# Reading an Interface One Replacement at a Time: A Nanobody Against Sigma-24

The target is RNA polymerase subunit sigma-24 from Bacillales, possibly a single domain of it. Sigma factors guide RNA polymerase to promoters. The binder is a nanobody, a single antibody domain that makes most of its contacts through three loops, CDR1, CDR2 and CDR3.

Target sequence: MIKAIKDSIMLKKIKEKDIDAVLSWFEARKSKFYKIGWAYLKNHHDVEDVFHNTILKVHDHIDTLKQDRYFETWVTSIFINECRDIYRRNKRRQQENAIEGSEAGQHPSDRLDLLDALDQVDEKFREPILLKYIQGFSQEEIAGILGLPLGTVKSRIYRGLLILRKEYGGAGHDMQ

Starting binder sequence: EVQLVESGGGLVQAGGSLRLSCVASGITLDGYQTAWYRQPPGNERDWVATIFGGIINYADSVKGRFTVSRDNAKNTLYLQMNSLEPEDTATYYCWDGINNIWGQGTLVTVSS

A model of the two together, with the target as the first chain:
């Protein structure tokens, strides 16, 4: 109740183009968004860039959001798209520079780090799995965040988990 | 009832342009997410672009060539496609995120 009233007051200020209100809204949720950014990027400076870019886009475009109830989903989708842009640039640089062929930091005690395994999966499968299993969003929330039909989210999670089981489920279950 | 109707597809030479329209009834297009998808022959439906609260995001393959716009008075979403390539050949679909509704699609064929 009190949080919902505070959020309503904050959103009104954001709609009045109060940039400090945007900053305060994010500060109250920084841990949540930082976890999302880290899951994509694993780099603090890149995540800070995502925050700055997202805050500017929220401030610049809030007038175009017609239904207040979608505000958090809308902000999260902006944040995710900023993460995607940096992730794709980093992957291109890695591919351009890569002949090292090294799997970064493979260590026996960390053999099944989900984030590392997900780096080997196509982005379209990786994202919904990250959001569901690392961040705990529902499939409905993920559909809203990613701008996908719910059925698409469900199928991508299923296919992505199959890929992960094939590559890392390992244990002589190579029903090859 | 919510309906989405795409139009504007056709045959065009590589390097050409087309403008697709998606007319909505039963819902206003400026309230939530709407998107363009495409399905190349024999392939899965691929995401093209999304508009959500005035922010437009594009697939890397169409960035700089395709432009989304919306005319709220006509309740219509547009996809302006420039510098078309044979790889853009597909049936193009409009999608409404609130109701999870697709249009019937409009075929774009790009010949070399």
């Amino acid at each position: 109740m009190i949080k919902a009233i505070k959020d309503s007051i904050m959103l009104k200020k954001i709609k009045e183009k109060d940039i400090d209100a945007v900053l305060s809204w994010f500060e109250a949720r920084k841990s949540k968004f930082y976890k999302i950014g880290w899951a994509y990027l694993k780099n603090h400076h890149d995540v800070e860039d995502v925050f700055h870019n997202t805050i500017l886009k929220v401030h610049d475009h809030i007038d175009t959001l017609k239904q207040d109830r979608y505000f958090e989903t809308w902000v999260t989708s902006i944040f995710i798209n900023e993460c995607r842009d940096i992730y794709r640039r980093n992957k291109r640089r890695q591919q351009e520079n890569a002949i090292e062929g090294s799997e970064a930091g493979q260590h026996p005690s960390d053999r099944l780090d989900l984030l590392d395994a997900l780096d080997q999966v196509d982005e379209k499968f990786r994202e919904p799995i990250l959001l569901k299993y690392i961040q705990g969003f529902s499939q409905e929330e993920i559909a809203g965040i990613l701008g996908l039909p719910l059925g698409t989210v469900k199928s991508r999670i299923y296919r992505g988990l199959l890929i992960l089981r094939k590559e890392y489920g390992g244990a002589g279950h190579d029903m090859q | 009832e919510v309906q989405l109707v795409e139009s504007g597809g056709g045959l065009v030479q590589a390097g050409g342009s087309l403008r697709l329209s998606c007319v909505a009834s039963g819902i206003t297009l400026d309230g939530y997410q709407t998107a363009w998808y495409r399905q190349p022959p024999g392939n899965e439906r691929d995401w093209v672009a999304t508009i959500f609260g005035g922010i437009i995001n594009y697939a890397d393959s169409v960035k700089g060539r395709f432009t989304v716009s919306r005319d709220n008075a006509k309740n219509t979403l547009y996809l302006q496609m420039n510098s078309l390539e044979p790889e853009d050949t597909a049936t193009y679909y409009c999608w409404d995120g609130i109701n999870n509704i697709w249009g019937q699609g409009t075929l774009v064929t790009v010949s070399s």

Everything here, structures and outcomes alike, is computed rather than measured, and only experiments could confirm it. Both chains are numbered sequentially as shown, so binder numbers do not follow an antibody numbering scheme.

## The site

The nanobody sits on target helices and the loops beside them. One helical stretch offers H61 and T64; another offers Y70, T73, W74, S77, I78 and N81, with the charged D85 and R88 further along. A third region, G144 to P149, presents backbone groups and a small greasy patch.

In the starting model, CDR2 does much of the work. Binder F52 lies against target Y70, T73, W74 and S77, and its backbone hydrogen-bonds to W74. Binder G53 and G54 make backbone hydrogen bonds to T64, I55 covers H61, W74 and I78, and N57 meets N81. At the edge, binder D60 pairs with target R88 and binder K63 with target D85. In CDR1, Y32 stacks near Y70, while the Q33 side chain hydrogen-bonds to the backbone of G144. CDR3 contributes W95, which covers G147, L148 and P149. Framework residues Y37 and W102 reach G147 and P149 respectively.

Each variant below is compared with the parent sequence, meaning the best design so far. Before reading on in each section, try to guess the outcome.

## Variant 1: W95->F

W95 is in CDR3, where its large indole covers target G147, L148 and P149. The replacement keeps an aromatic ring but makes it smaller.

The variant ranks far worse, and the parent sequence stays. F95 keeps only P149, and G54 in CDR2 loses its backbone hydrogen bond to T64. The smaller ring probably covers too little of the patch in this context.

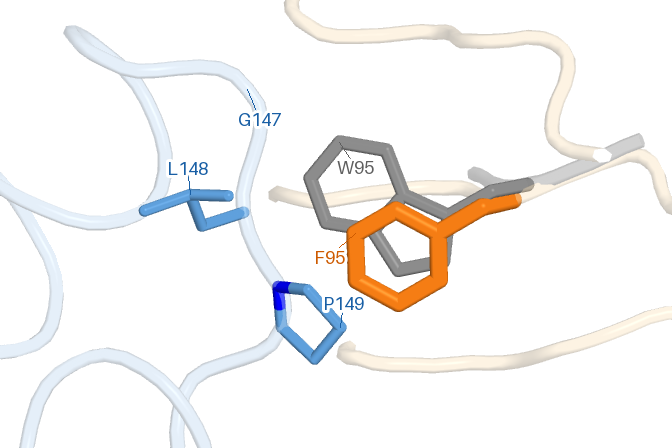
Close-up of W95->F, old side chain gray, new one orange, with target residues G147, L148 and P149 in blue. The close-ups each come from a single predicted structure, whose polar contacts are dashed; the text goes by what most predictions agree on, which may be fewer bonds.

## Variant 2: Q33->R with I55->V

Q33 in CDR1 uses its side chain to hydrogen-bond to the G144 backbone. I55 in CDR2 fills the space beside H61, W74 and I78. One replacement adds length and positive charge; the other trims a greasy side chain.

This pair is a far poorer predicted binder, so the parent sequence is kept. The model offers no trustworthy placement for either new residue. A charged arginine may fit poorly where a neutral amide sat, but the pair cannot show which replacement does the harm.

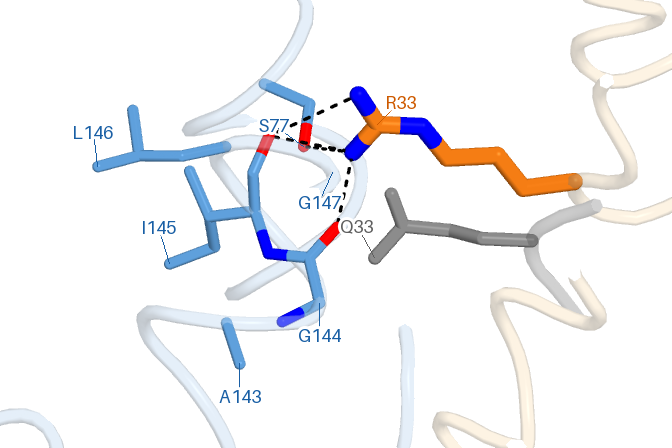
Close-up of Q33->R near target residues A143, G144 and G147.

## Variant 3: I55->L

Here I55 changes alone, to a side chain of the same size and greasiness but different branching. The parent isoleucine touches H61, W74 and I78.

Predicted binding is weaker, though not drastically so, and the parent sequence stands. L55 still reaches all three target residues, and framework Y37 even gains contact with P149. The contacts therefore do not explain the drop.

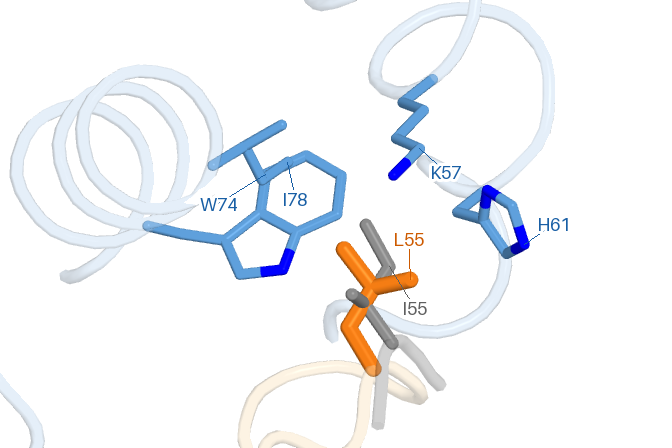
Close-up of I55->L against target residues K57, H61, W74 and I78.

## Variant 4: G97->V with I98->Y

Both positions are in CDR3. G97 has no steady contact with the target, and I98 only grazes Y70. The replacements add a small greasy side chain and a large aromatic one.

The variant ranks better and becomes the new parent sequence. Y98 now lies against target Y70 and G144, while V97 lightly meets G144. Y32 in CDR1 gives up its contact with Y70. A plausible reason is that the tyrosine ring offers Y70 an aromatic partner, though the two replacements are not separated.

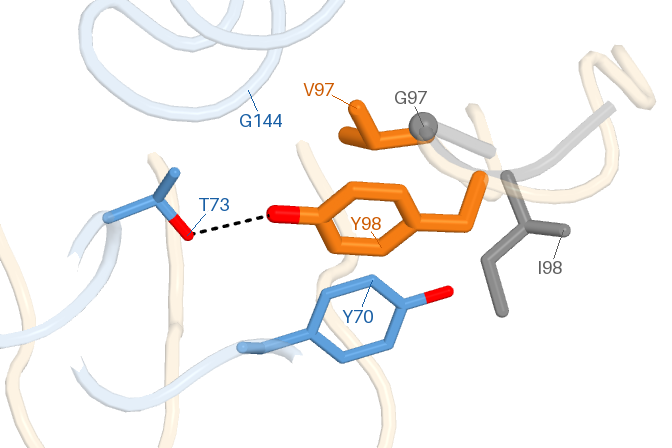
Close-up of I98->Y and G97->V near target residues Y70, T73 and G144.

## Variant 5: G31->P with N57->D

G31 in CDR1 passes close to T64 and K66. N57 in CDR2 packs against N81. The first replacement adds a rigid ring, the second a negative charge.

The modelled interaction becomes far weaker, and the parent sequence is unchanged. D57 does form a salt bridge with target R84, but P31 has no lasting contact and the whole pose shifts. I55 loses W74 and I78, and D60 no longer packs on R88. The new charge pair probably does not repay those losses; which replacement moves the binder remains open.

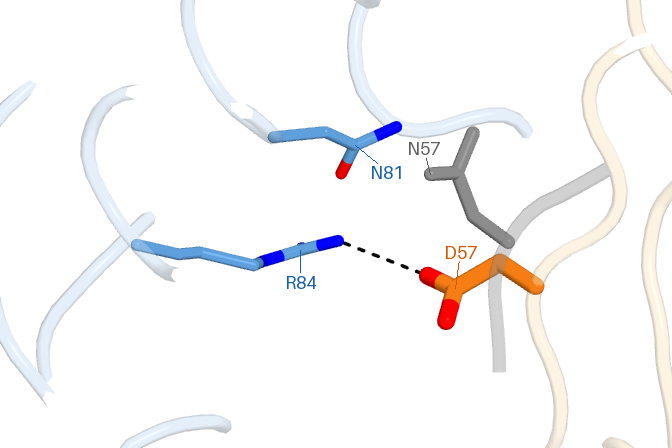
Close-up of N57->D with target residues N81 and R84.

## Variant 6: F52->M with G54->N

F52 is the CDR2 aromatic set among Y70, T73, W74 and S77, and its backbone bonds to W74. G54 offers its backbone to T64. The pair swaps a ring for a flexible chain and gives a bare glycine a polar side chain.

The result is a far poorer predicted binder, and the parent sequence holds. Neither new residue can be placed with confidence. Losing the aromatic ring beside Y70 and W74 is a likely contributor, but G54->N changes at the same time.

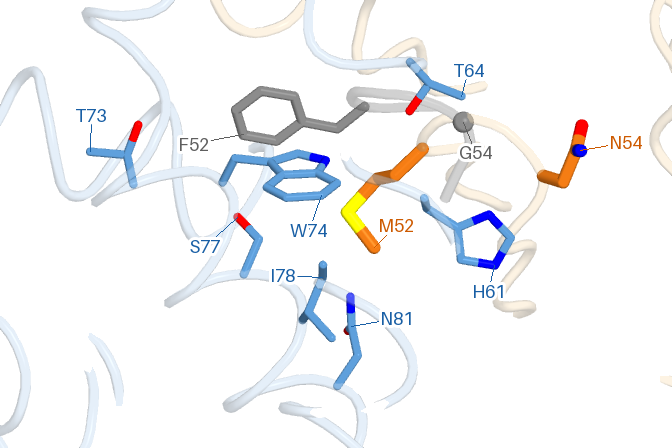
Close-up of F52->M and G54->N among target residues H61, T64, T73, W74 and S77.

## Variant 7: F52->I

This replacement tests F52 alone. Isoleucine is greasy too, but smaller and without a ring. The parent contacts are again Y70, T73, W74 and S77, plus the backbone bond to W74.

The variant ranks far worse, and the parent sequence remains. I52 has no dependable modelled position. With nothing else changed, the loss belongs to this replacement, and the likely reason is that greasiness alone does not substitute for the phenyl ring.

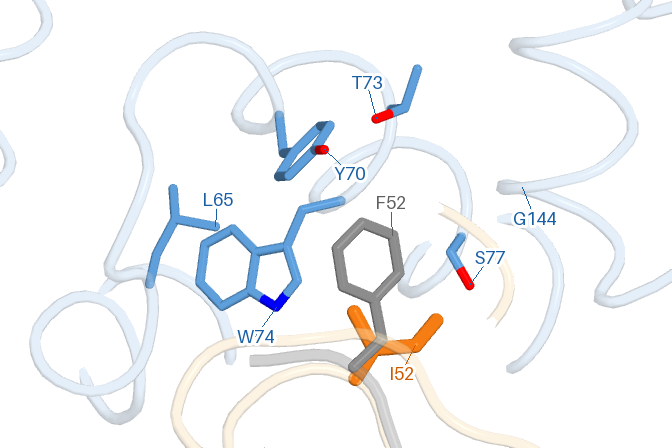
Close-up of F52->I near target residues Y70, T73, W74 and S77.

## Variant 8: Q33->N with G54->Q

Q33 keeps its side-chain bond to the G144 backbone in the parent, and G54 its backbone bond to T64. Asparagine has the same amide as glutamine on a shorter arm, whereas glutamine at 54 adds a sizeable side chain where there was none.

Predicted binding is far weaker, so the parent sequence carries on. The model is unsure where either residue goes. Added bulk at 54 is one possible cause and the shorter arm at 33 another; this pair cannot choose between them.

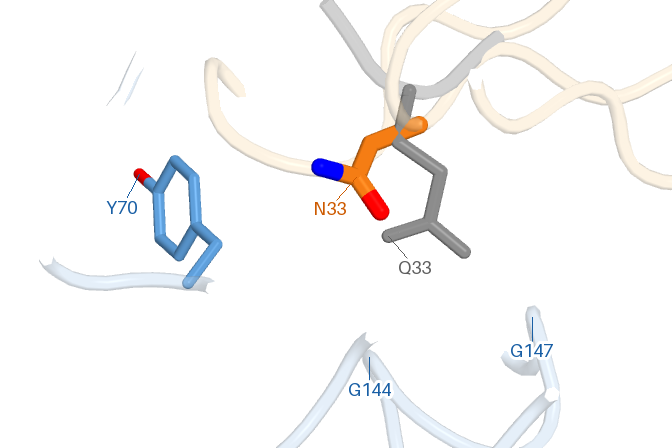
Close-up of Q33->N, the variant laid onto the earlier design's pose, with target residues Y70, G144 and G147.

## Variant 9: G54->S

Now G54 changes alone, to the small polar serine. Its parent role is the backbone hydrogen bond to T64.

The variant is a far poorer predicted binder, and the parent sequence is retained. Yet S54 keeps that backbone bond, adds a hydrogen bond to H61 and packs on T64. On contacts alone it looks improved, so they do not explain the result. It is a useful warning against judging a design by counting interactions.

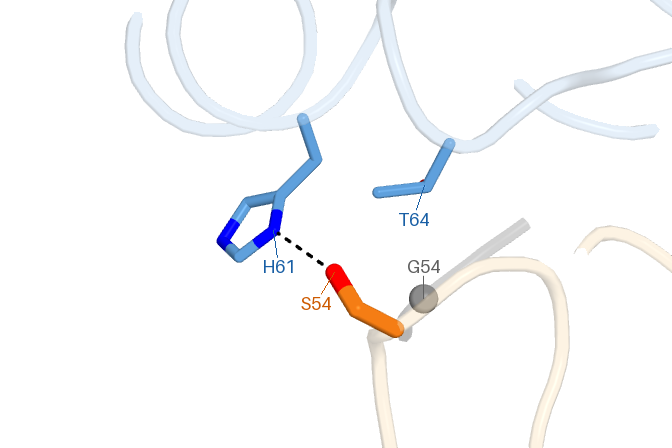
Close-up of G54->S beside target residues H61 and T64.

## Variant 10: T50->L with G53->S

T50, at the start of CDR2, has no steady contact with the target. G53 makes a backbone hydrogen bond to T64. The replacements bring a greasier residue at 50 and a small polar side chain at 53.

This variant ranks far worse, leaving the parent sequence in place. Neither residue settles into a reliable position. A side chain at 53 may disturb the close backbone contact with T64, but T50->L could equally be responsible.

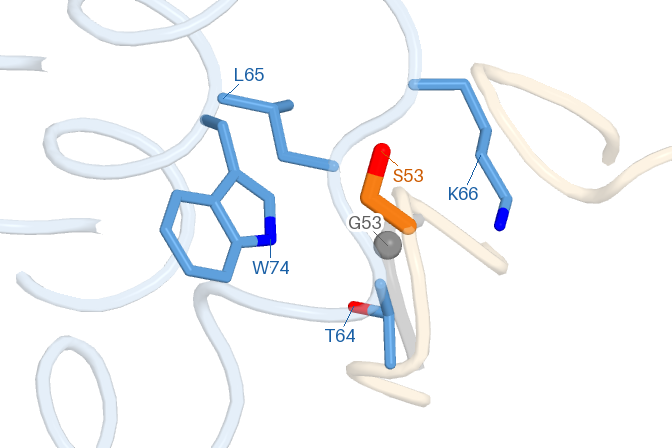
Close-up of G53->S near target residues T64, L65, K66 and W74.

## Variant 11: W95->F

The replacement from the first variant returns, now in a parent sequence carrying V97 and Y98. W95 again covers G147, L148 and P149.

This time the variant ranks better and becomes the parent sequence. F95 stays on L148 and P149, V97 takes up contact with G147, and D30 gains contact with K66. Perhaps the neighboring valine makes up for the smaller ring. The same replacement can thus have opposite predicted effects in different surroundings.

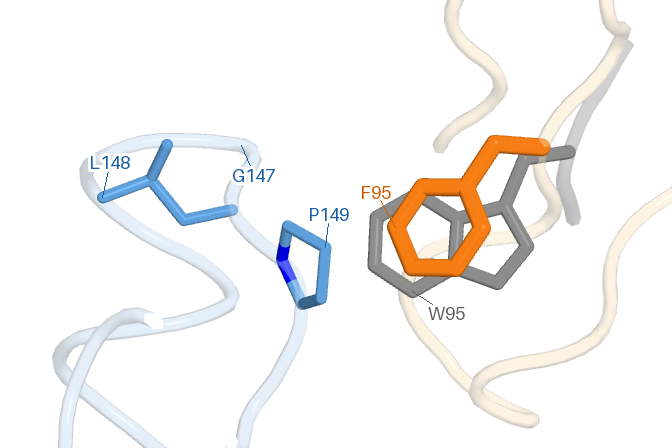
Close-up of W95->F in the newer parent, with target residues G147, L148 and P149.

## Variant 12: G53->R

G53 still donates its place in CDR2 to a backbone hydrogen bond with T64. Arginine brings a long, positively charged side chain.

The modelled interaction gets far weaker, and the parent sequence survives. R53 has no credible placement. Since this is the only replacement, the penalty is its own, probably because so large a side chain does not fit where the backbone runs close to the target.

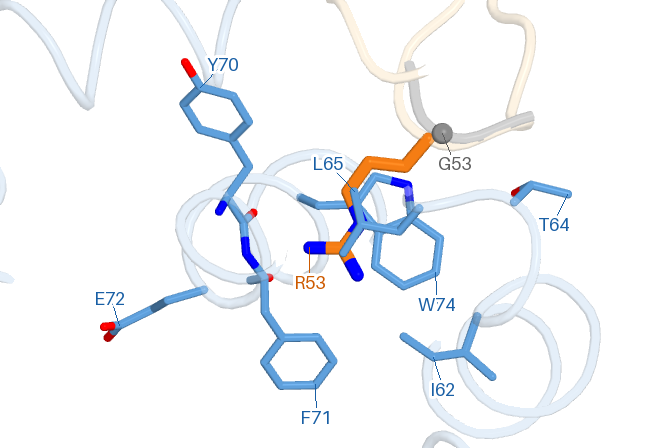
Close-up of G53->R, the variant laid onto the earlier design's pose, with target residues T64, L65, Y70 and W74.

## Variant 13: G31->A with G54->K

G31 in CDR1 comes near K66, and G54 bonds through its backbone to T64. One replacement adds a single methyl group, the other a long positive chain.

The pair is a far poorer predicted binder; the parent sequence does not change. The binder adopts a different pose, in which A31 packs on H61 and K54 only skims N81, D85 and R88. The bulky lysine may be what displaces CDR2, but the pair leaves that unproven.

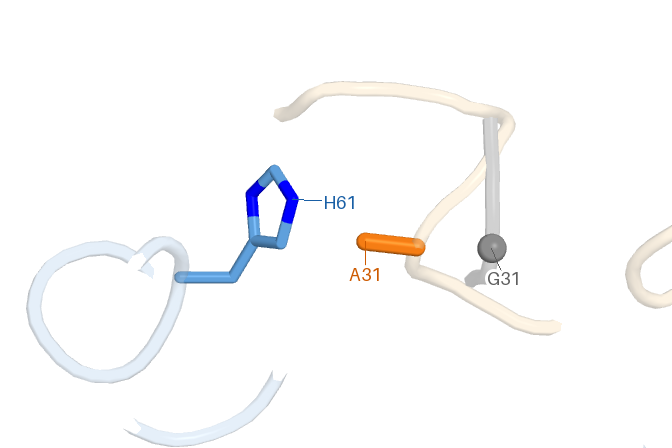
Close-up of G31->A, the old binder laid onto the new pose, with target residue H61.

## Variant 14: F52->I with Y98->I

F52 retains its contacts with Y70, T73, W74 and S77, and Y98 rests on Y70. Both aromatic rings become isoleucine.

Predicted binding is far weaker, and the parent sequence stays put. Neither isoleucine is placed reliably. F52->I is already costly alone in an earlier parent, so it probably accounts for at least part of the loss; the share due to Y98->I is unknown.

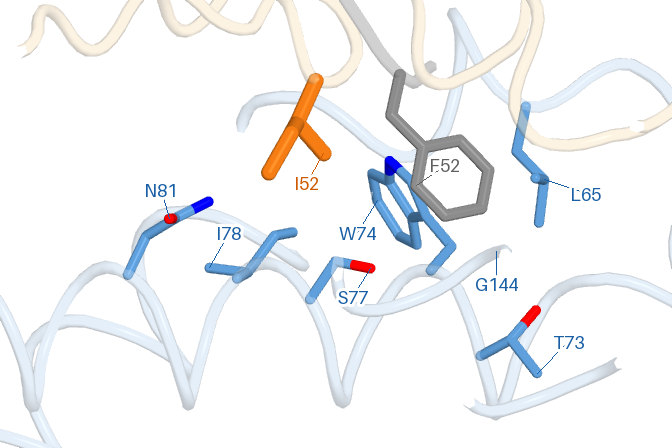
Close-up of F52->I near target residues T73, W74, S77 and I78.

## Variant 15: G54->N

G54 is tested alone again, this time with asparagine, against the same backbone bond to T64.

The variant ranks far worse, so the parent sequence persists. N54 keeps the bond and packs on T64, but the pose shifts: F52 loses T73, and G53 loses its own bond to T64. The added side chain probably pushes this tight turn out of place.

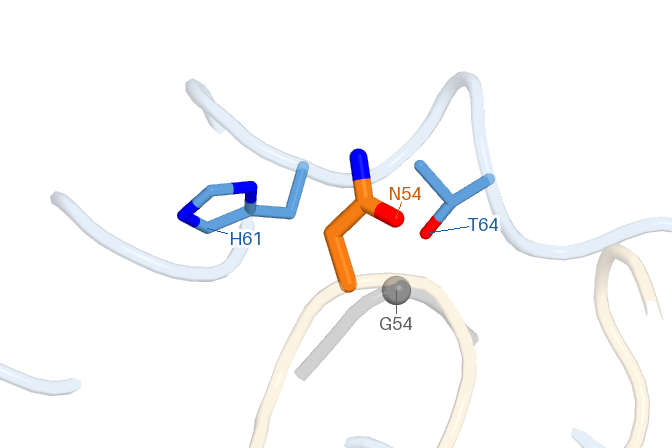
Close-up of G54->N beside target residues H61 and T64.

## Variant 16: Y32->G with Q33->N

In the current parent, Y32 in CDR1 rests on Q67, and the Q33 side chain bonds to the G144 backbone. The pair removes one side chain entirely and shortens the other.

The variant ranks better and becomes the parent sequence. G32 has no steady contact, while N33 preserves the bond to G144. The shorter amide evidently still suits that spot in the model. Whether the gain comes from G32, N33 or both is unresolved.

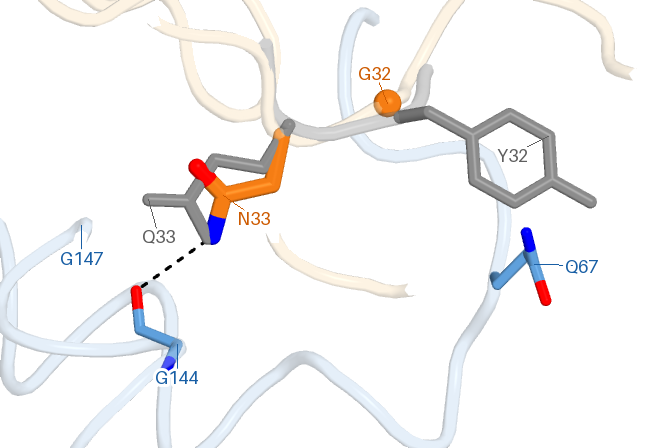
Close-up of Q33->N and Y32->G with target residues Q67, G144 and G147.

## Variant 17: I55->A

I55 in CDR2 still covers H61, W74 and I78. Alanine leaves just a methyl group.

The variant is a poorer predicted binder, by a plain rather than a large margin, and the parent sequence stands. A55 only brushes W74 and I78 and loses H61. The likely reason is lost greasy contact area.

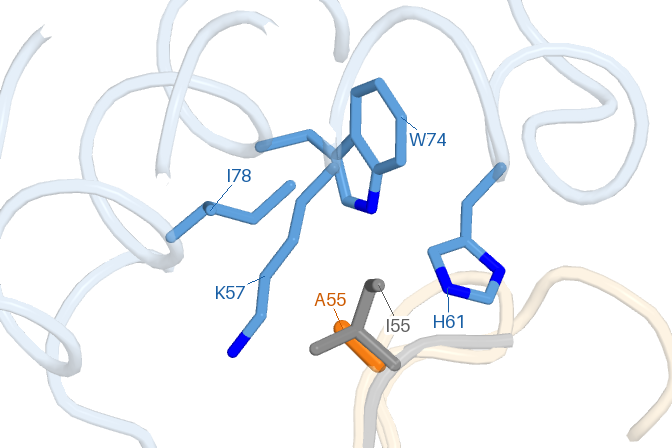
Close-up of I55->A against target residues K57, H61, W74 and I78.

## The final design

The best design is the one from variant 16, carrying G32, N33, F95, V97 and Y98. It ranks far better than the start, and its interface is modelled with confidence.

Final binder sequence: EVQLVESGGGLVQAGGSLRLSCVASGITLDGGNTAWYRQPPGNERDWVATIFGGIINYADSVKGRFTVSRDNAKNTLYLQMNSLEPEDTATYYCFDVYNNIWGQGTLVTVSS

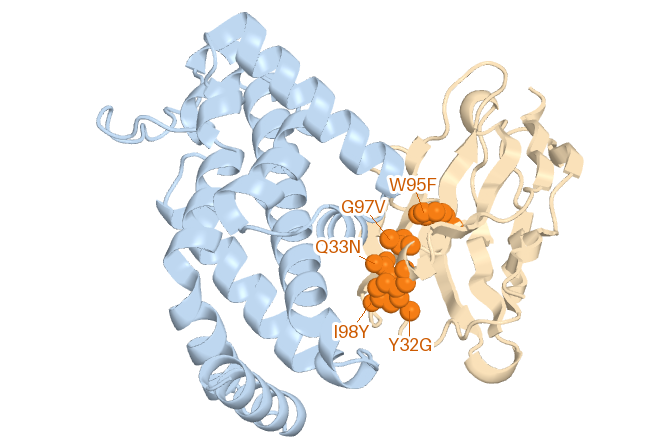
The whole final complex, target pale blue and binder pale orange, with the side chains that differ from the start as orange spheres.

## What this target wants from a binder

The predictions favor an aromatic phenylalanine at 52, set against T73, W74 and S77. Isoleucine fails there alone, and methionine fares no better in a pair. Position 55 favors isoleucine: leucine and alanine both cost something, and valine is tested only alongside another change.

Positions 53 and 54 favor glycine, whose backbone can approach T64. Arginine at 53, and serine or asparagine at 54, are each heavily penalized alone, so side chains here are best avoided even when they promise extra hydrogen bonds.

Position 33 calls for a neutral amide that reaches the G144 backbone. Asparagine serves in the final design beside G32, although it also appears in a failed pair with G54->Q. An aromatic at 32 seems dispensable once Y98 covers Y70.

In CDR3, the predictions favor valine at 97 and tyrosine at 98 as a pair, with phenylalanine at 95 only once they are present. At the rim, D60 facing R88 and K63 facing D85 have matching charges worth keeping, though neither is varied. The changes at 31 and 57 come only in losing pairs, so their separate effects remain open.